# Fitting a minibinder to a TetR-family protein from Occultella

A tryptophan's broad indole ring marks one end of this binding site, a largely helical surface of hydrophobic and small polar side chains with charged residues around it. The target is a TetR-family bacterial regulatory protein from Occultella, or possibly one domain of it.

Target sequence: MIDGAIEILATDPTASLSEVARRLGVGRTSLYRHFSDRPSLLARVKTEGARRIIAAHVAADLGAGTGLSALERLCEHLFELGPVLSLLFADNPLITDEALADPSVALAARATDVPEEPVPHTVLRGQADGSIDPGLDPAWVELFLWTTLSAGHLYATQVNSRRSGLEGVLQALDRTLRTPSP

The starting minibinder had 91 residues and met the target through its first and third helices.

Starting sequence: GRRRRLRRLFRILFKELKVILEYYPTASELRKALKELQELYRELQKKLDDASSNDDDDDDDDDDTDELYLMLMIVEVIQEIVEVLIELMER

Folding the sequences together gives this model.
Amino acid sequence: MIDGAIEILATDPTASLSEVARRLGVGRTSLYRHFSDRPSLLARVKTEGARRIIAAHVAADLGAGTGLSALERLCEHLFELGPVLSLLFADNPLITDEALADPSVALAARATDVPEEPVPHTVLRGQADGSIDPGLDPAWVELFLWTTLSAGHLYATQVNSRRSGLEGVLQALDRTLRTPSP
Amino acid sequence: GRRRRLRRLFRILFKELKVILEYYPTASELRKALKELQELYRELQKKLDDASSNDDDDDDDDDDTDELYLMLMIVEVIQEIVEVLIELMER
């Protein structure tokens, strides 16, 4: 049920509980047994989406290999989240800093080996190990990474190919972040 | 602080990307957008250079200089992404 709600809200974030129930193929009474009202449904979608984003960071194993390879794995795992990315990358996103700061989400994150600011930490490691261009500003790299990921997500939808979108993201990282060859 | 500024910049970039993908759906049109971005980058860089050469007036110039740096960051990110989009569309 939560997976279906995420997919519906990813495409129509203003959907009513009645619309969600109809699109899931369940009665309104059945939906209300799981979610007492729309704010309760949104809260569960927000925290579940945030938990999946944390899980993607864990799965990327950011301390392994080079810093660049770690960022590539992170983008691969985030891209697999599909509709969760639509909740994150939107004009009015459902997954915000507030959702990531939710006490249950923050507690789950602290139980992992993932650092507080995992992308800047990984960028600095990659610059130190020679995989990421040391001439780049780490703040710019983080902005570029998130923007590139969002562009790949939009492009994948536009051309109806998740593979093409992810290929674009990984190509952008390699083209832009890799330490130049002598 | 830093996280709030990055979040603000990302939201600006996301909106610009949506416009770019909607109005420039071919590699040829993206090349036109890239030329416009390159011209904007040069204009912003010139404004930043002019502001930096006026060292005696720091109070108001600090706000303008900070804004110019942020605009340059935005334009640089967009340029790199547009270049990749062109390559994807042409293969």
């Amino acid at each position: 049920m939560i997976d279906g709600a995420i997919e519906i809200l990813a495409t129509d974030p203003t959907a009513s509980l009645s619309e969600v129930a109809r699109r899931l193929g369940v009665g309104r009474t059945s939906l209300y047994r799981h979610f007492s009202d729309r704010p309760s449904l949104l809260a569960r979608v927000k925290t579940e989406g945030a938990r999946r984003i944390i899980a993607a960071h864990v799965a990327a194993d950011l301390g392994a290999g080079t810093g660049l390879s770690a960022l590539e794995r992170l983008c691969e795992h985030l891209f697999e989240l599909g509709p969760v990315l639509s909740l994150l990358f939107a004009d009015n996103p459902l997954i915000t800093d507030e959702a990531l700061a939710d006490p249950s989400v923050a507690l789950a994150a602290r139980a992992t080996d993932v650092p507080e600011e995992p992308v800047p930490h990984t960028v600095l490691r990659g610059q130190a190990d020679g995989s990421i261009d040391p001439g780049l500003d780490p703040a710019w790299v983080e902005l570029f990474l998130w923007t590139t990921l969002s562009a790949g997500h939009l492009y994948a939808t536009q051309v109806n190919s998740r593979r093409s979108g992810l290929e674009g993201v990984l190509q952008a990282l390699d083209r832009t972040l890799r330490t130049p060859s002598p | 602080g830093r996280r709030r500024r990055l979040r603000r910049l990302f939201r600006i970039l996301f909106k610009e990307l949506k416009v770019i993908l909607e109005y420039y759906p071919t590699a040829s049109e993206l090349r036109k957008a890239l030329k416009e971005l390159q011209e904007l980058y040069r204009e912003l860089q010139k404004k930043l250079d002019d502001a930096s050469s006026n060292d005696d007036d720091d109070d108001d110039d600090d706000d303008d200089t900070d804004e110019l740096y942020l605009m340059l960051m935005i334009v640089e990110v967009i340029q790199e992404i547009v270049e990749v989009l062109i390559e994807l569309m042409e293969r």

All structures and binding outcomes here were computed, and none was tested by experiment. Each step made one or more swaps in the binder and was compared with the best design so far.

## Around the third helix

The first step assessed Arg2→His + Ile81→Gln + Glu83→Asn, and the variant was predicted to bind far less strongly than the starting design. Salt bridges disappeared between binder position 2 and the target's Glu117, and between position 83 and its Arg175. Gln81 hydrogen-bonded to the target's Thr148, but put a polar amide where isoleucine had lain against Thr147 and Thr148. Lost charge pairs and the cost of burying that amide may both have contributed.

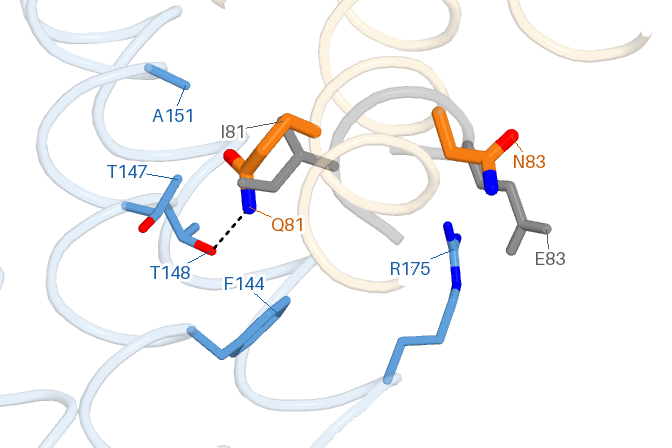
Ile81→Gln and Glu83→Asn near the target's Thr147, Thr148 and Arg175, with old side chains gray, new ones orange and target residues blue. Each close-up shows one of several predicted models, with close polar atoms joined by dashes; only those that persist from model to model count as bonds in the text.

Engineered into the starting design, Leu21→Phe preserved predicted binding. Leucine, on the first helix, had touched the target's Leu154, and the ring also reached Ala151, Tyr155 and Gln158. There was evidently room for it, but wider contact brought no clear benefit, and leucine stayed.

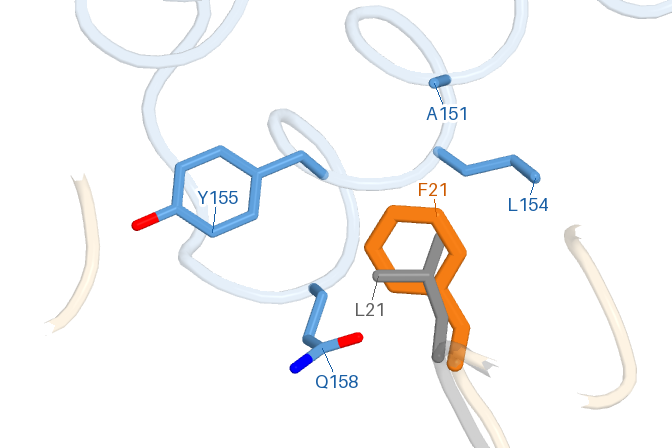
Leu21→Phe with the target's Ala151, Leu154, Tyr155 and Gln158.

Given Glu76→Arg, modelled binding rose, and this became the best design so far. Arginine gave up glutamate's hydrogen bond to the target's Trp140 but still rested against that residue, while the binder's Ile81 gained contact with Ala151. A positive side chain can interact favorably with an indole ring, although the contacts alone did not explain the gain.

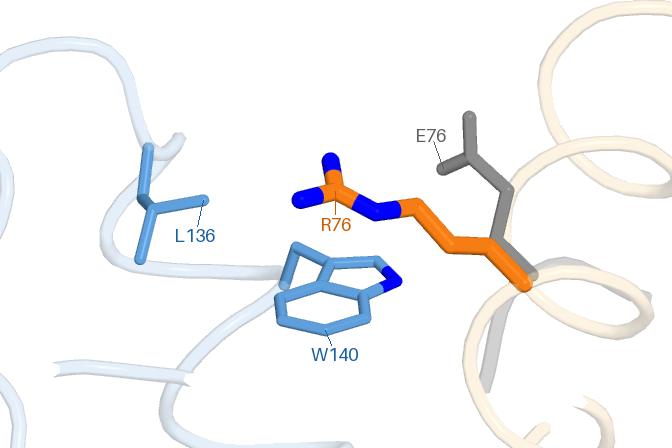
Glu76→Arg beside the target's Leu136 and Trp140.

## The aromatic patch and the Arg175 side

Arg7→Tyr + Phe10→Gln + Ile81→Thr destabilized the predicted complex. On the first helix, Phe10 had nestled among the target's Phe89, Trp146, Thr147 and Ser150, whereas glutamine kept only Trp146. Tyr7 lay against the target's Thr96 and Asp97 without arginine's salt bridge to the latter, and the shorter Thr81 only grazed the surface isoleucine had covered. Thinner hydrophobic packing was a plausible cause, though no swap was tested alone.

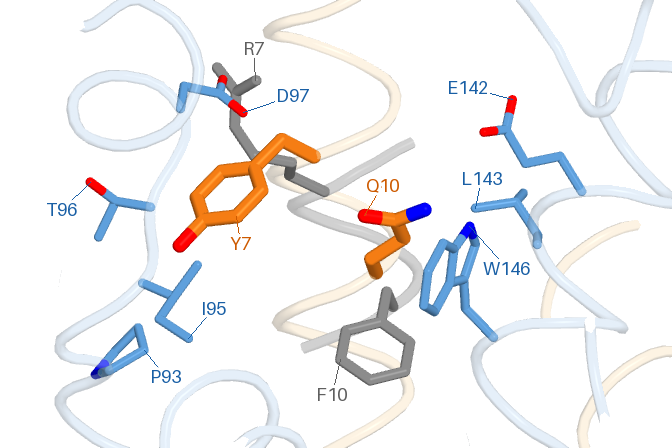
Phe10→Gln and Arg7→Tyr with the target's Thr96, Asp97, Leu143 and Trp146.

Glu87→Asp seemed to leave predicted affinity where it was. Near the end of the third helix, the shorter acid kept its hydrogen bond to the target's Gln171 but lost the salt bridge to Arg175. That bridge may have been dispensable because the binder's Glu80 and Glu83 also paired with Arg175. Glutamate was retained.

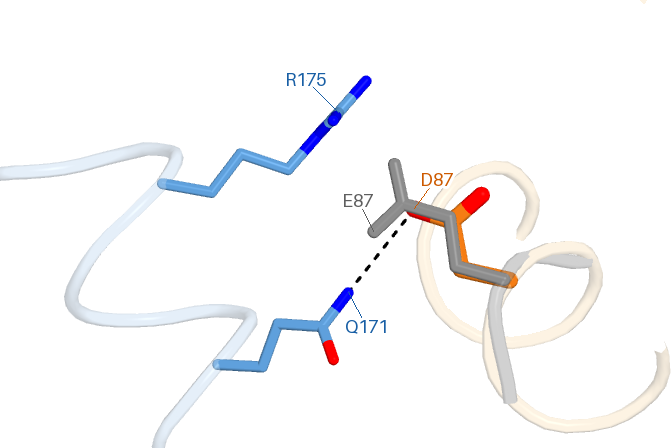
Glu87→Asp beside the target's Gln171 and Arg175.

With Phe10→Tyr + Phe14→Ile + Leu88→Val in place, computed binding was far weaker than for the best design so far. Tyr10 kept only Trp146 of its target partners, perhaps because the added hydroxyl fitted poorly. Ile14 held on to the target's Phe89 and Ser150 but lost Ala90 and Leu154, and Val88 kept Tyr155 but lost Gly168. Swaps that looked conservative had together eroded packing on both helices.

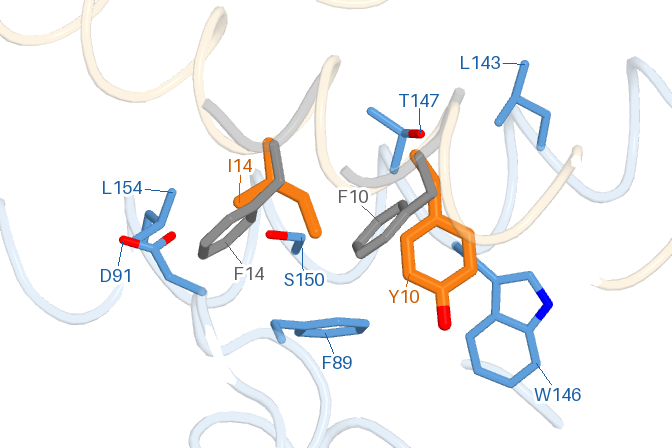
Phe10→Tyr and Phe14→Ile among the target's Phe89, Trp146, Ser150 and Leu154.

## The helix ends and the rim

When Leu6→Trp + Glu87→Tyr + Leu88→Tyr was assessed, the variant was expected to bind much less strongly. Trp6 added the target's Trp146 to leucine's contacts with Glu142 and Leu143. Tyr88 left the target's Tyr155 and hydrogen-bonded to Gln171 and the backbone of Glu167 and Gly168, while Tyr87 touched Gln171 without glutamate's polar bonds. The binder's Phe10 also lost Ser150 and its Ile81 lost Thr148, suggesting that the bulky rings disturbed the central fit.

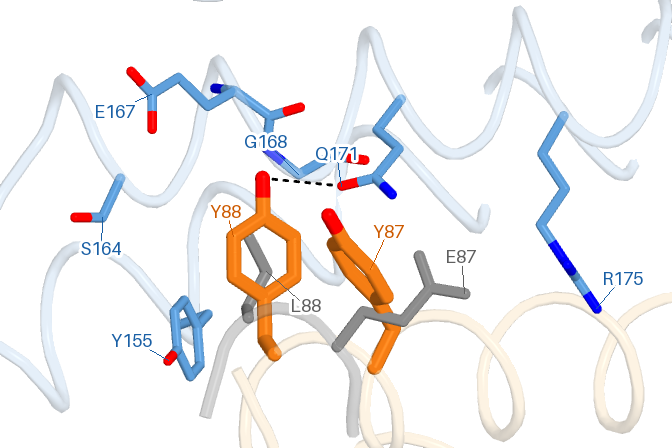
Leu88→Tyr and Glu87→Tyr near the target's Tyr155, Glu167, Gly168 and Gln171.

Introduced alone, Leu88→Met maintained modelled binding. Flexible and still hydrophobic, methionine kept leucine's contacts with the target's Tyr155 and Gly168 and extended to Ser164. It appeared to be an adequate substitute, but was not carried forward.

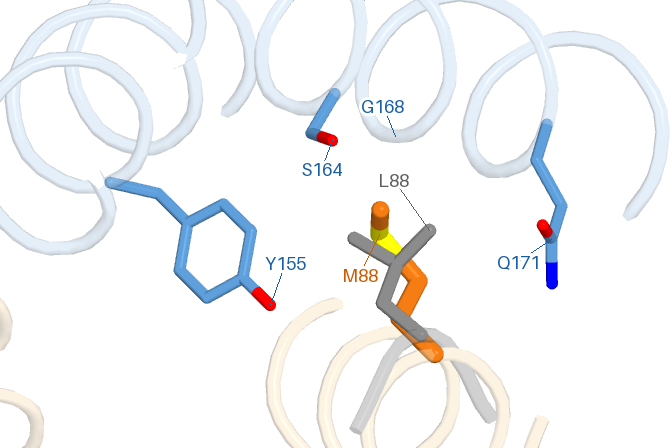
Leu88→Met with the target's Tyr155, Ser164 and Gly168.

Predicted binding stayed level given Arg3→Gln + Arg11→Lys + Glu83→His, so none was adopted. Gln3 only brushed the target's Glu117, where arginine had formed salt bridges to Glu117 and Glu142. Lys11 lost what had been marginal contact, and His83 leaned on the target's Arg175 without a salt bridge. These charge pairs seemed to contribute little, possibly because water competes for them at the rim.

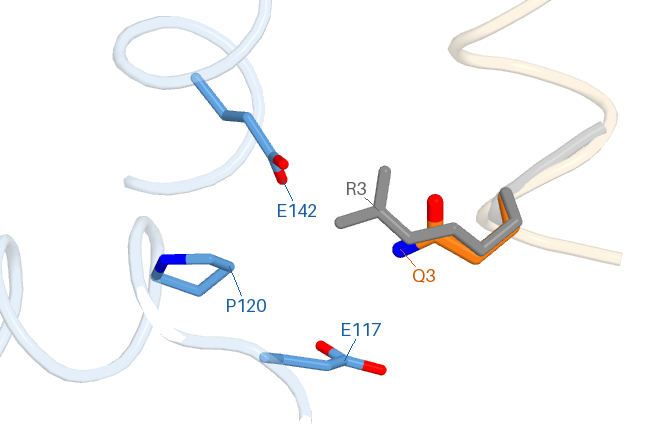
Arg3→Gln near the target's Glu117, Pro120 and Glu142.

Tyr23→Asn left the computed stability of the complex essentially unchanged. Neither side chain at this first-helix position made lasting contact with the target, which probably explained the indifference. Tyrosine remained.

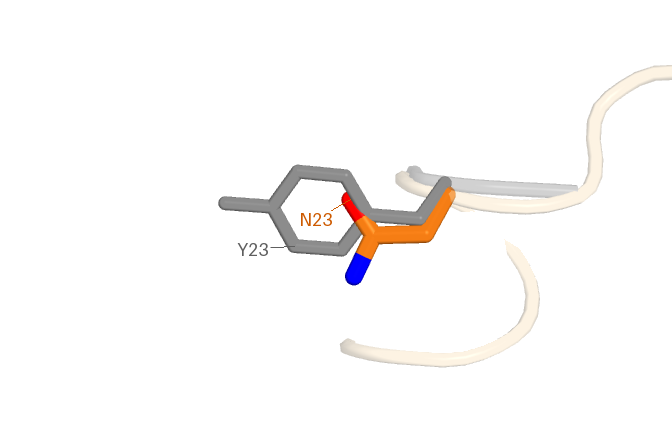
Tyr23→Asn, with no target residue close enough to be drawn.

## From Trp140 to the flanking contacts

It appeared that Leu9→Ile + Arg76→Lys + Glu80→Val left predicted affinity lower. Ile9 and Lys76 kept their predecessors' contacts with the target's Leu143 and Trp140, respectively. Val80 still touched Phe144, but lost glutamate's salt bridge to the target's Arg175 and hydrogen bond to Thr176. That made position 80 the likeliest cause, although the binder's Leu6 and Val77 also slipped away from Leu143.

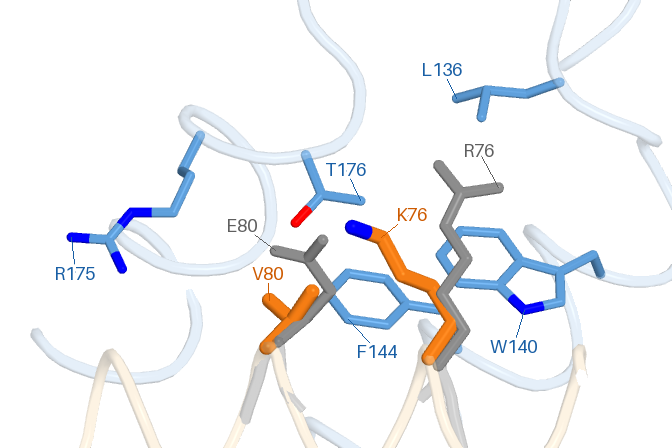
Glu80→Val and Arg76→Lys with the target's Trp140, Phe144, Arg175 and Thr176.

With Arg7→His in place, expected binding was about the same as for the best design so far. Histidine replaced the salt bridge to the target's Asp97 with a hydrogen bond and close contact, so a full positive charge seemed unnecessary here. Arginine stayed.

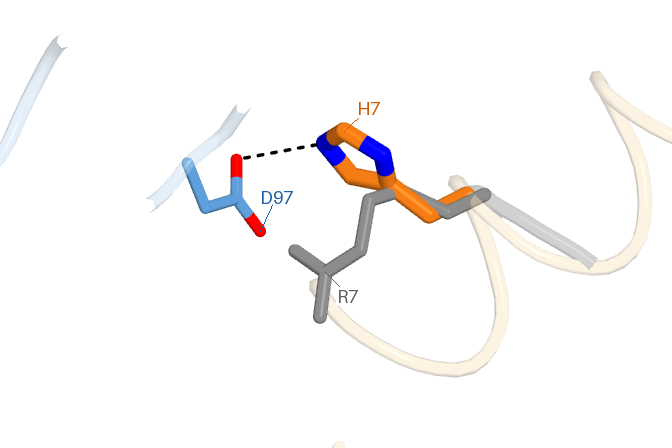
Arg7→His beside the target's Asp97.

Assessed next, the Arg2→Lys + Leu13→His + Glu80→Tyr variant was predicted to bind far less strongly. It could not be placed reliably on the target, so its contacts were unknown. Leu13 had lain against the target's Leu143 and Thr147, and Glu80 had bonded to Arg175 and Thr176. A ring at either position might have crowded the interface.

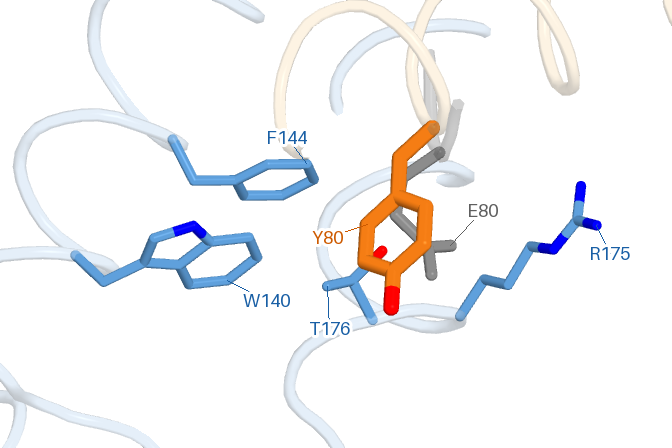
Glu80→Tyr with the target's Trp140, Phe144, Arg175 and Thr176.

Built into the best design so far, Arg76→Glu + Val84→Ile + Leu85→Lys greatly loosened predicted binding. Again, no trustworthy arrangement of the complex emerged. Glu76 had been compatible with the starting complex, so its return was unlikely to be the whole cause. Isoleucine may have been too large where valine met the target's Gly168, Gln171 and Ala172, and lysine brought a charge where leucine had rested on Tyr155.

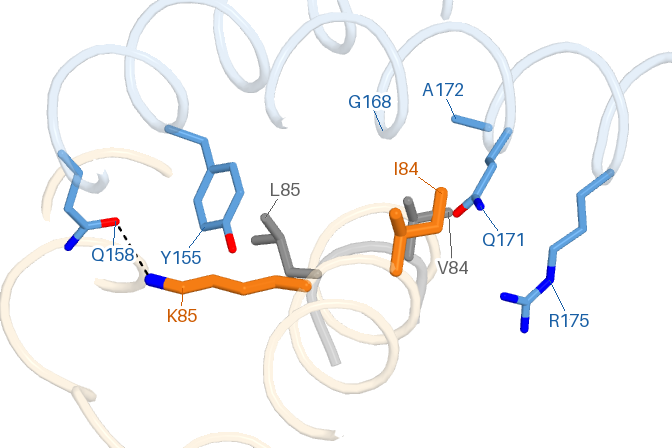
Val84→Ile and Leu85→Lys near the target's Tyr155, Gly168, Ala172 and Arg175.

## The surface around Leu143 and Thr147

Given Leu9→Ala + Leu13→Ser + Leu17→Met, computed binding strengthened, and all three swaps were carried forward. Along the first helix, Ala9 still touched the target's Leu143, Ser13 kept Thr147 but lost Leu143, and Met17 kept Ala151 but lost Thr147. On the third helix, the binder's Met73 gained contact with Ala139 and Leu143. Trimming bulk may have let the helices settle more comfortably, but the credit belonged to the set.

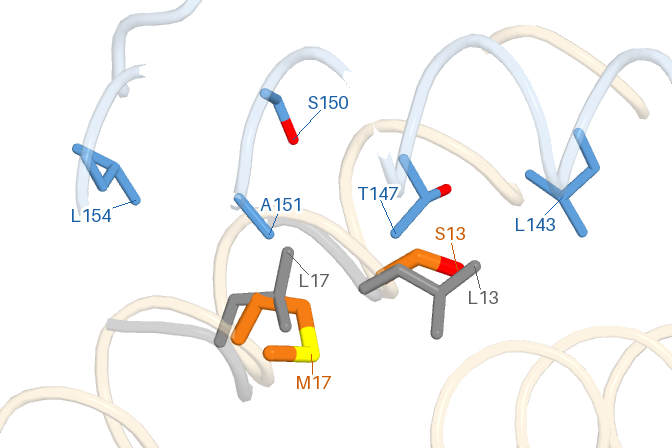
Leu17→Met and Leu13→Ser along the target's Leu143, Thr147, Ala151 and Leu154.

Arg7→Lys + Lys18→Arg + Val77→Ala left the modelled complex about as stable as before and was not kept. Lys7 and Arg18 preserved salt bridges to the target's Asp97 and Asp91, respectively, and Arg18 added a hydrogen bond to the backbone of Phe89. Ala77 retained the target's Trp140 and Phe144 but no longer reached Leu143 or Thr147. Small gains and losses may have cancelled.

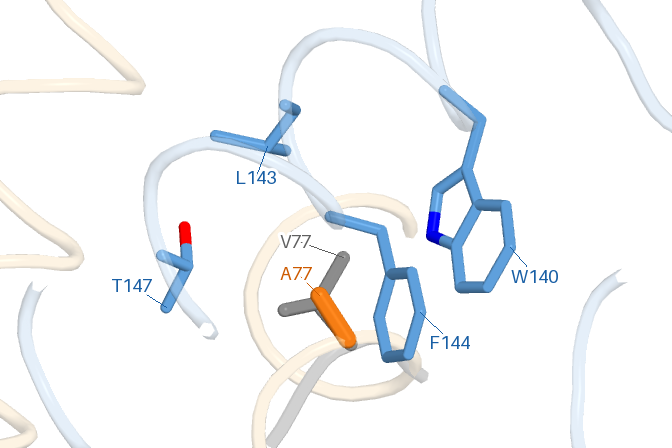
Val77→Ala with the target's Trp140, Leu143, Phe144 and Thr147.

## What this target wants from a binder

The best design overall carried Leu9→Ala + Leu13→Ser + Leu17→Met + Glu76→Arg. It was predicted to bind far better than the starting design, with a confidently modelled interface.

Final sequence: GRRRRLRRAFRISFKEMKVILEYYPTASELRKALKELQELYRELQKKLDDASSNDDDDDDDDDDTDELYLMLMIVRVIQEIVEVLIELMER

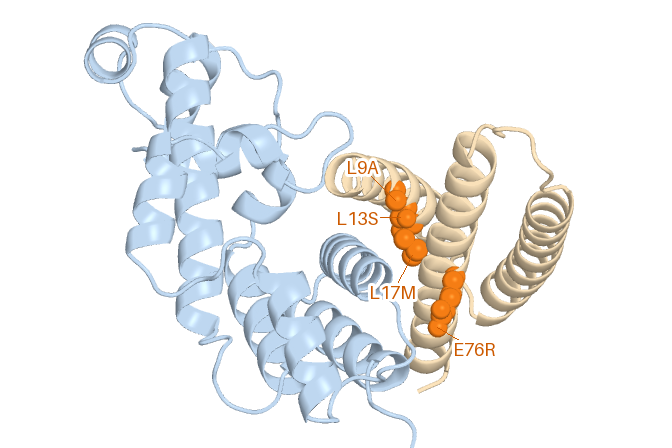
The whole final complex, with the target pale blue, the binder pale orange and side chains that differ from the start as orange spheres.

On the binder's first helix, the predictions favored phenylalanines at 10 and 14, against the target surface around Phe89, Trp146 and Ser150. They also favored small side chains at 9 and 13 combined with methionine at 17. On the third helix, they preferred arginine to glutamate at 76, beside the target's Trp140, and supported keeping Glu80 against Arg175, with hydrophobic Ile81, Val84 and Leu85 alongside it.

There was more freedom at binder positions 3, 7, 11, 21, 23, 83 and 87, and either leucine or methionine suited 88. The predictions argued against polar replacements at 10, 81 and 85, losing the acid at 80, and crowding in large rings at 6, 13, 87 and 88. Those warnings came from combined swaps, so each remains tentative. Overall, the models favored a snug hydrophobic fit over simply adding contacts or salt bridges.